Researcher: The target is the molybdopterin synthase sulfur carrier subunit from Actinomycetes.

Target sequence: MTIDVKLPAALASECGGARHLDVDAPPGATLADVLDQIAAAHPRLGRRLRDEAGKLRRYVNIYIGDDESRRLQGLDTPVDGKDIQILPSIAGG

Starting binder: SRIEEDADFLLRILELLKKHPGSRVRFEFLKTIDEELSAEEMEAYLEVVAVASSPDFSREKLLAVFRKHDVGGLVEAVRRFVRKHRKEVEELAQ

The predicted pose of the binder on its target:
């Protein structure tokens, strides 16, 4: 199943100006799996999303459908074929 | 002053939305910020967020960001957002 990942305008330059990426998300795929595919295709974008320990950077907000990932299971959240939006930070809390 | 009023306004909105991470209006705010800000305005926004999130936050540090950047467009975008979503923002502030 292919899902759409929308990028914030500030990060689109890391993938040639593209605001949308298509990612293959088979059944059971997690947000981490999706971000792994993005990082493999666009290493600089990947480094903007997660730190060296593999944790989502504090200023990155990722929505799976209408729900912010940190309110779910974070990187372990199954994406369930839902589209993803990466949005600017509002300072976690 | 105008800079102080704008800084206090922006901080109040950010703090309100931080307290309501599951709210629809927070989701709409983030989409609006992404869609409406120029690259320069986004840079200013992200520096404001970084200062506001810092464990050593001070109002003077926030004002310094406002003096460093031309924040007029950022503040106006947030004021437009609040006017558009006034009812939802007021409900969160209760």
């Amino acid at each position: 199943m292919t899902i759409d990942v929308k990028l914030p305008a500030a990060l689109a330059s890391e993938c040639g100006g593209a605001r949308h990426l298509d990612v293959d998300a088979p059944p059971g795929a997690t947000l981490a799996d999706v971000l792994d595919q993005i990082a493999a295709a666009h290493p600089r974008l990947g480094r903007r999303l997660r730190d060296e320990a593999g944790k989502l950077r504090r200023y990155v907000n990722i929505y799976i459908g209408d729900d912010e990932s940190r309110r779910l299971q974070g990187l372990d959240t199954p994406v369930d074929g839902k589209d993803i939006q990466i949005l600017p930070s509002i300072a976690g809390g | 002053s105008r800079i102080e009023e704008d800084a206090d306004f922006l901080l109040r909105i950010l703090e309100l939305l931080k307290k309501h991470p599951g709210s629809r209006v927070r989701f709409e705010f983030l989409k609006t910020i992404d869609e409406e800000l120029s690259a320069e305005e986004m840079e200013a926004y992200l520096e404001v967020v970084a200062v506001a999130s810092s464990p050593d936050f001070s109002r003077e540090k926030l004002l310094a960001v406002f003096r460093k950047h031309d924040v007029g467009g950022l503040v106006e975008a947030v004021r437009r957002f609040v006017r558009k979503h006034r009812k939802e923002v007021e409900e969160l502030a209760q």

Modeller: The structures, and every judgment of whether a mutation helps, harms or preserves binding, are computed rather than measured.

Researcher: What does F27E/D34V do in the binder's second helix?

Modeller: It is predicted to destabilize the complex greatly, leaving no reliable binding arrangement. Binder F27 originally lies against target Y63, D66, Q85 and L87, while binder D34 meets target P8, A9 and P88 and pairs with target R19. Glutamate probably suits the largely nonpolar patch beside an aspartate poorly, though the two effects cannot be separated.

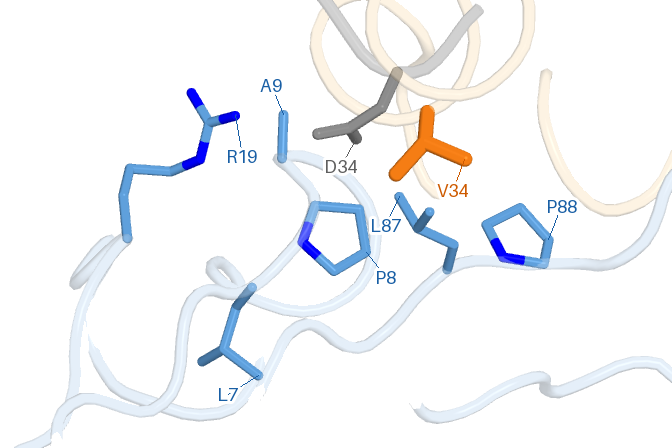
D34V near target P8, A9 and R19, with the old side chain gray, the new one orange and target residues blue. Here and below, any dashes link polar atoms that lie close in one sampled model; some don't hold up in repeat predictions, and the text doesn't count them.

Researcher: And D34A/L46D?

Modeller: The complex is predicted to be less stable. Binder A34 keeps target P8 but gives up P88 and the R19 salt bridge. Binder position 46, in helix 3, has no persistent contact before or after, although aspartate might weaken that helix.

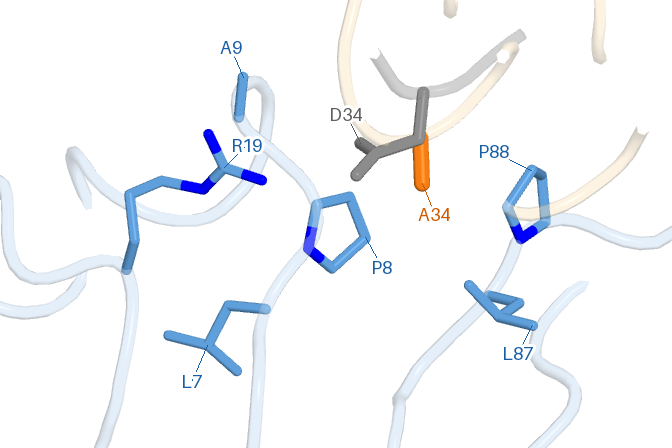
D34A beside target P8, A9, R19 and P88.

Researcher: How does R24K/M42W fare?

Modeller: Strong destabilization is predicted, and the binder cannot be placed with confidence. Binder R24 normally forms a salt bridge with target D66, and binder M42 rests on target P88. Lysine keeps the charge, so the bulky tryptophan seems the likelier problem.

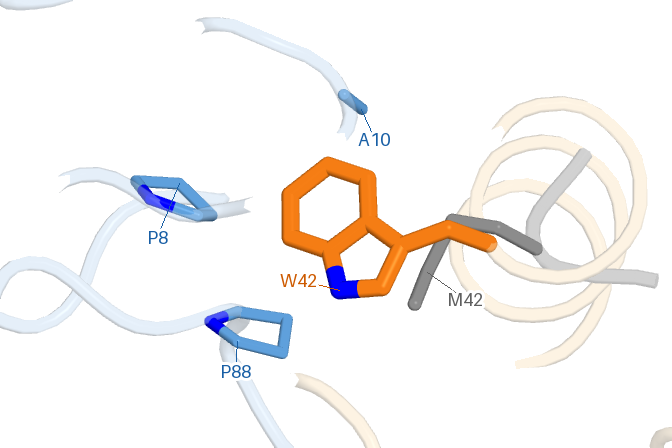
M42W near target P8, A10 and P88.

Researcher: What about R2K/V49L?

Modeller: It is predicted to destabilize the complex considerably. Binder V49, in helix 3, touches target Y59, I90 and A91, whereas leucine keeps only I90. Binder position 2 makes no lasting contact, so a poor fit of the longer leucine is plausible.

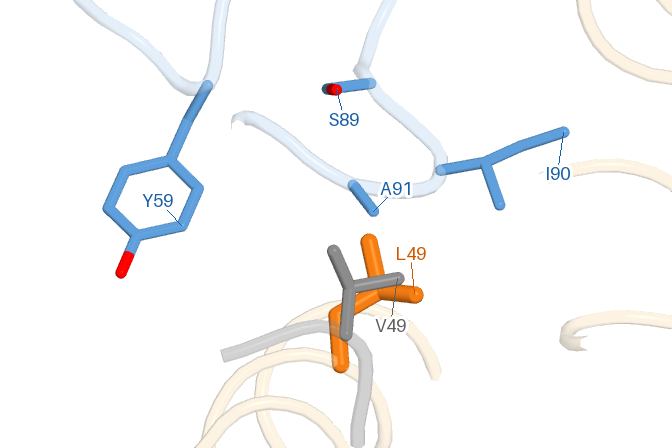
V49L beside target Y59, I90 and A91.

Researcher: And M42A/V89I?

Modeller: Predicted stability falls sharply. Binder position 42 trades target P88 for A9 and A10, while binder position 89 stays out of steady contact. Binder F27 and L30 lose target Q85 and Y63, respectively, suggesting that the binder settles differently.

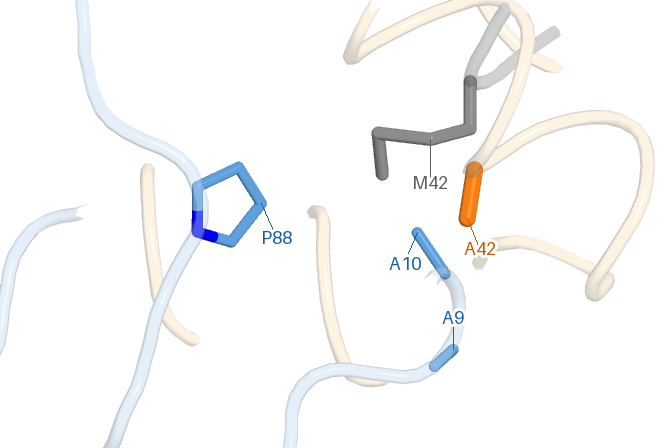
M42A near target A9, A10 and P88.

Researcher: What happens with Y45L/V49Y in helix 3?

Modeller: The pair is expected to destabilize the complex severely, with no dependable placement. Leucine cannot supply the hydrogen bond from binder Y45 to the backbone of target S89, and tyrosine may crowd the valine's place beside target I90 and A91.

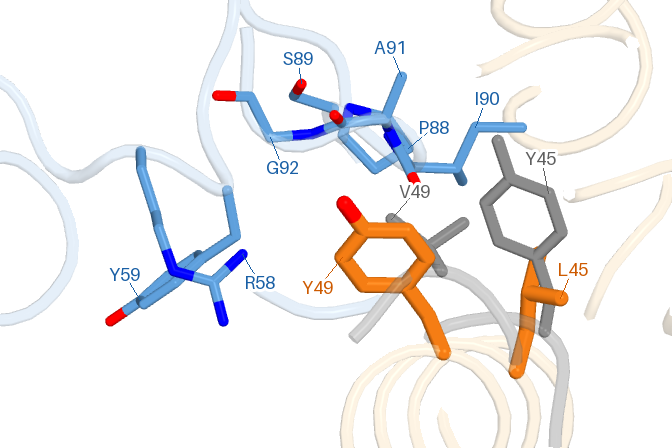
Y45L/V49Y beside target Y59, S89, I90 and A91.

Researcher: And L30V/I33R in helix 2?

Modeller: Again the prediction is a large loss of stability and an uncertain arrangement. Binder L30 covers target Y63, L87 and I90, and binder I33 meets target P88. Valine may fall short of that surface, while arginine brings charge to a nonpolar contact.

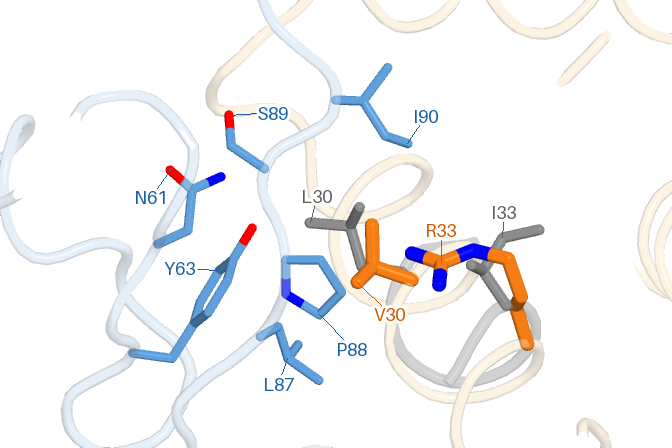
L30V/I33R near target Y63, L87, P88 and I90.

Researcher: What does L17H/R26I do?

Modeller: It is predicted to destabilize the complex heavily, and no convincing fit emerges. Binder L17 and R26 both lean on target I90, and the arginine also pairs with target E68. A more polar histidine and the loss of that charge could both contribute.

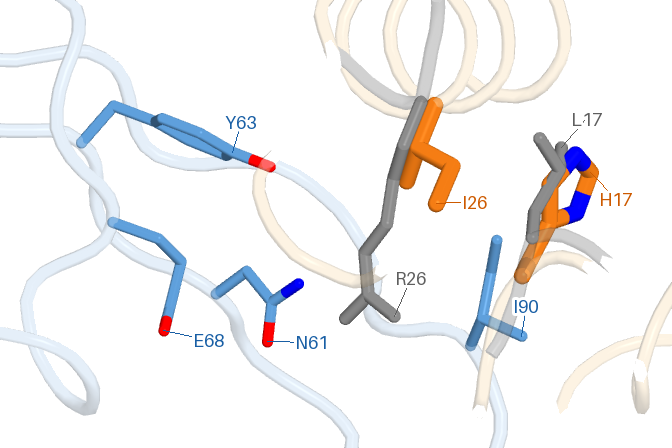
L17H/R26I beside target E68 and I90.

Researcher: How about L30Q/S53A?

Modeller: This is predicted to stabilize the complex, and it replaces the starting binder as the best design so far. Binder Q30 retains the packing against target Y63, L87 and I90, and adds hydrogen bonds to target N61, Y63 and the P88 backbone. Binder position 53 only grazes the target either way. Glutamine plausibly satisfies polar groups bordering the hydrophobic patch, but this trial does not isolate it. Both mutations carry forward.

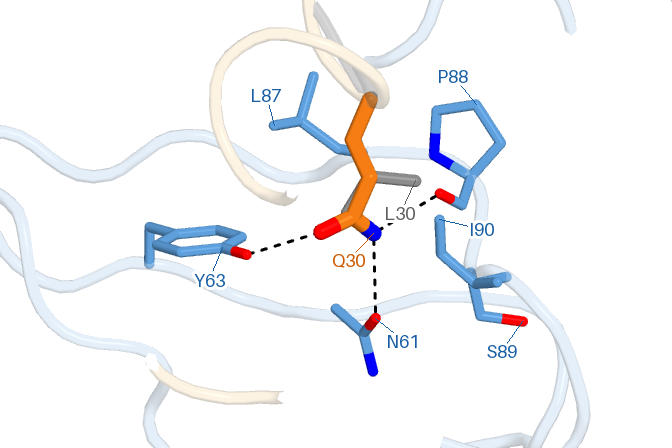
L30Q among target N61, Y63, L87, P88 and I90.

Researcher: From there, what does R26L/Q30L do?

Modeller: It destabilizes the modelled complex. Binder position 26 still meets target I90, but the restored L30 touches only target L87. The loss of glutamine's hydrogen bonds is a likely cause, though removing arginine may also matter.

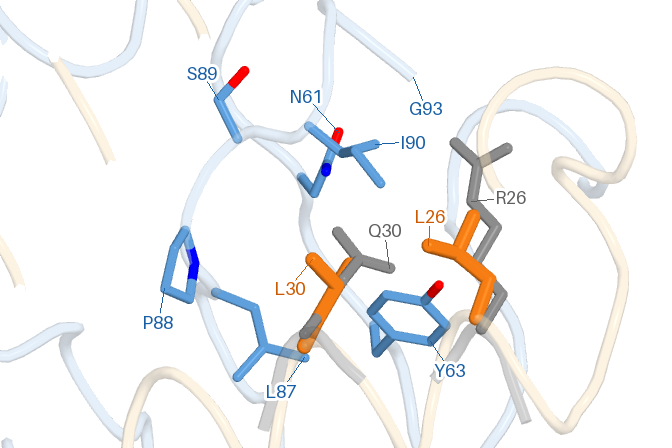
R26L/Q30L near target N61, Y63, L87 and I90.

Researcher: And E35L/V49L?

Modeller: A far less stable complex is predicted, with the binder's position unresolved. Leucine cannot preserve the salt bridge between binder E35 and target K6. Enlarging binder V49 against target I90 may also hurt, as suspected in the earlier V49L trial.

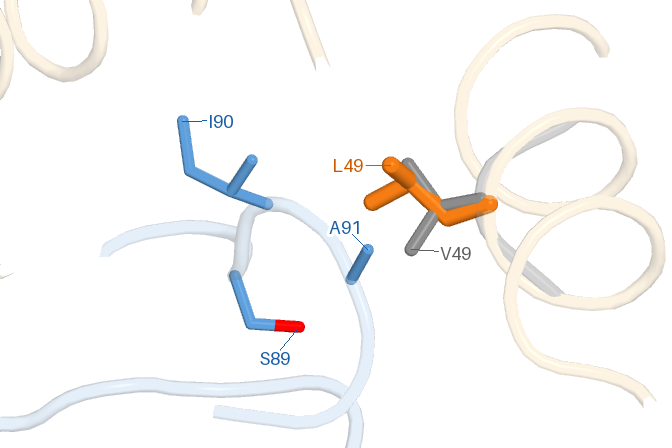
V49L laid onto the earlier design's pose, beside target S89, I90 and A91.

Researcher: What comes of F27V/F29I?

Modeller: Together they are predicted to destabilize the complex substantially. Binder V27 keeps target Y63 but no longer reaches D66, Q85 or L87, and binder I29 merely brushes target I90, where phenylalanine packs. The smaller side chains apparently cannot cover what the rings do.

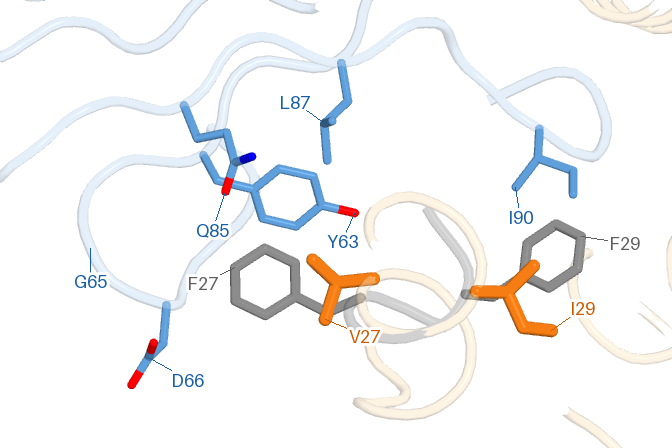
F27V/F29I beside target Y63, D66, Q85, L87 and I90.

Researcher: What about R26T alone?

Modeller: By itself it causes a large predicted destabilization. Threonine still contacts target I90, but binder P21 loses target R71, and binder F27 loses target D66 and Q85. A short, branched residue may alter how helix 2 sits, though the local contact does not explain the loss.

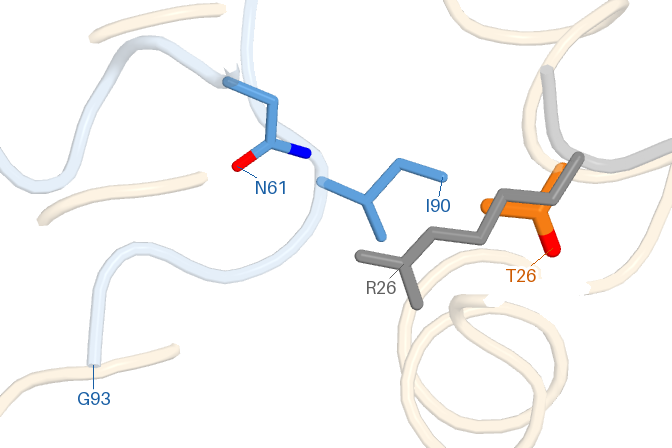
R26T near target N61, I90 and G93.

Researcher: And L46G?

Modeller: This too is predicted to destabilize the complex greatly, leaving no trustworthy arrangement. Binder L46 only skims target P88, so direct contact explains little. Glycine may loosen helix 3 or remove packing within the binder.

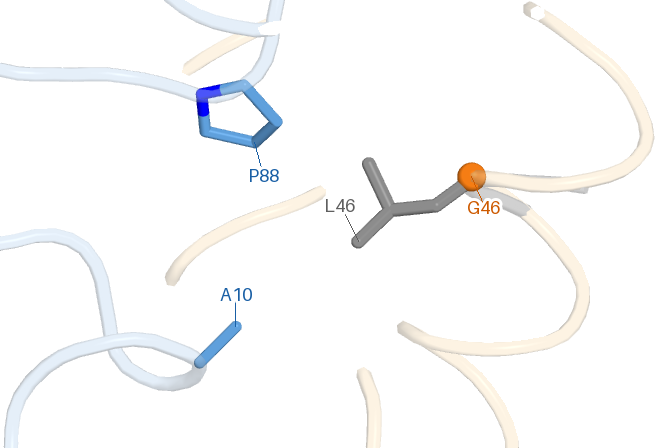
L46G laid onto the earlier design's pose, near target A10 and P88.

Researcher: How does P21W/R26N turn out?

Modeller: Computed stability drops steeply, and the binding mode becomes unclear. Binder P21, in a loop, normally touches target R71, while binder R26 lies along target I90. Replacing proline could reshape the loop, and asparagine offers less nonpolar reach than arginine.

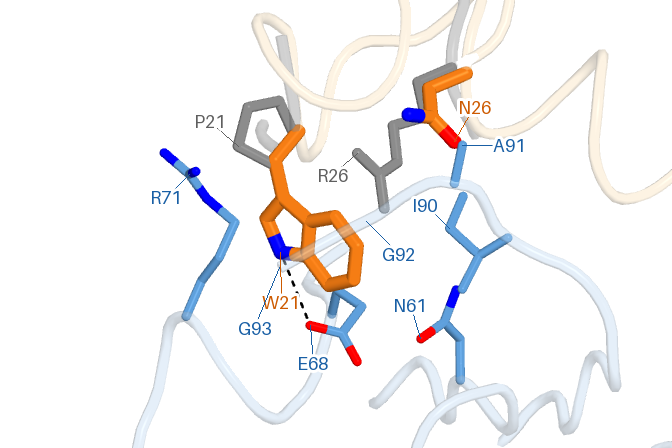
P21W/R26N beside target E68, R71 and I90.

Researcher: And K31Y/I33V?

Modeller: Predicted stability is essentially unchanged, so neither is kept. Binder position 31 moves from target L87 to K6, and binder position 33 remains marginal against target P88. New salt bridges from binder D34 and E35 to target K6 and R19, respectively, may offset the lost packing.

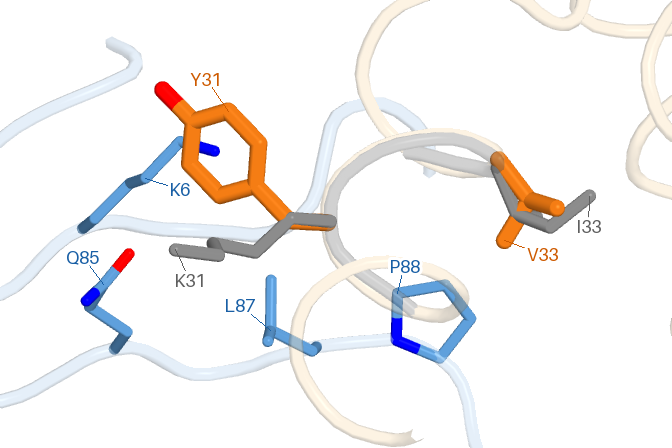
K31Y/I33V near target K6, L87 and P88.

Researcher: What does D34A do alone?

Modeller: It is predicted to stabilize the complex and joins the best design so far. Alanine gives up target L87, P88 and the R19 salt bridge, but keeps P8 and forms a backbone-to-backbone hydrogen bond with target A9. Binder E35 takes over target R19, while binder I33 and M42 gain target P88 and A10, respectively. The small side chain may allow closer seating. This points to L46D as the trouble in the earlier pair, although the background differs.

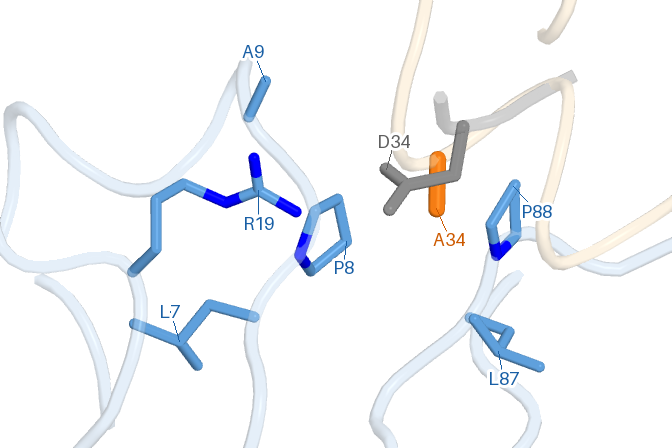
D34A beside target P8, A9, R19 and P88.

Researcher: And R2S/L46H?

Modeller: The pair further stabilizes the predicted complex, and both are kept. Binder H46 rests against target Y59 and P88, which leucine scarcely reaches, although binder V49 loses target Y59. Binder position 2 still has no persistent contact, so the histidine ring is the likelier contributor.

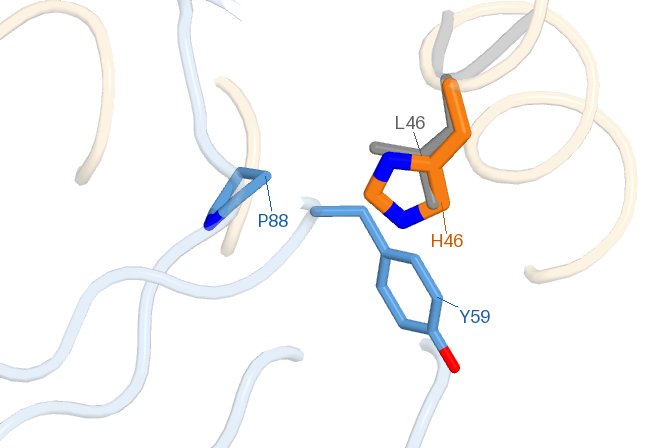
L46H beside target Y59 and P88.

Researcher: Which design is best overall?

Modeller: The one carrying R2S/L30Q/D34A/L46H/S53A. It is predicted to form a far more stable complex than the starting binder, with a confidently modelled interface.

Final binder: SSIEEDADFLLRILELLKKHPGSRVRFEFQKTIAEELSAEEMEAYHEVVAVAASPDFSREKLLAVFRKHDVGGLVEAVRRFVRKHRKEVEELAQ

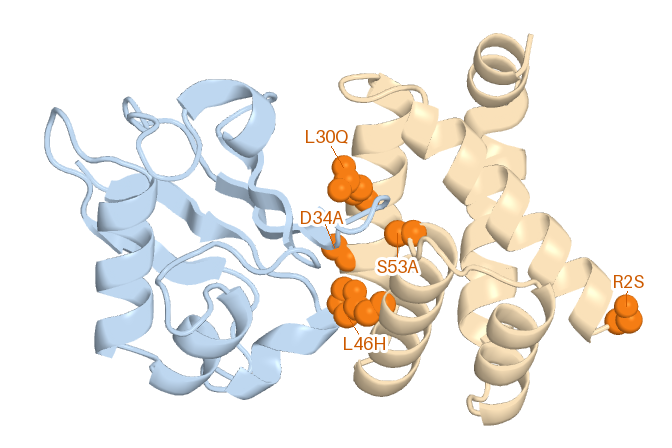
The whole final complex, with the target pale blue, the binder pale orange and side chains that differ from the start as orange spheres.

Researcher: What does this target want from a binder?

Modeller: The predictions favor nonpolar cover over target Y63, L87, P88 and I90, with polar partners along the edges. On the binder, that means aromatic rings at 27 and 29, leucine at 17, the long arginine at 26, and a glutamine at 30 that both packs and hydrogen-bonds. A small residue at 34 suits target P8 and A9. Binder E35 complements target K6 and R19, and binder R24 complements target D66. In binder helix 3, the favored set is M42, the hydrogen-bonding Y45, H46 and a compact V49.

The clearest things to avoid in the binder are threonine at 26 and glycine at 46, each predicted to destabilize the complex alone. Paired mutations argue more tentatively against shrinking or charging 27, enlarging 49, greatly resizing 42 or placing aspartate at 46.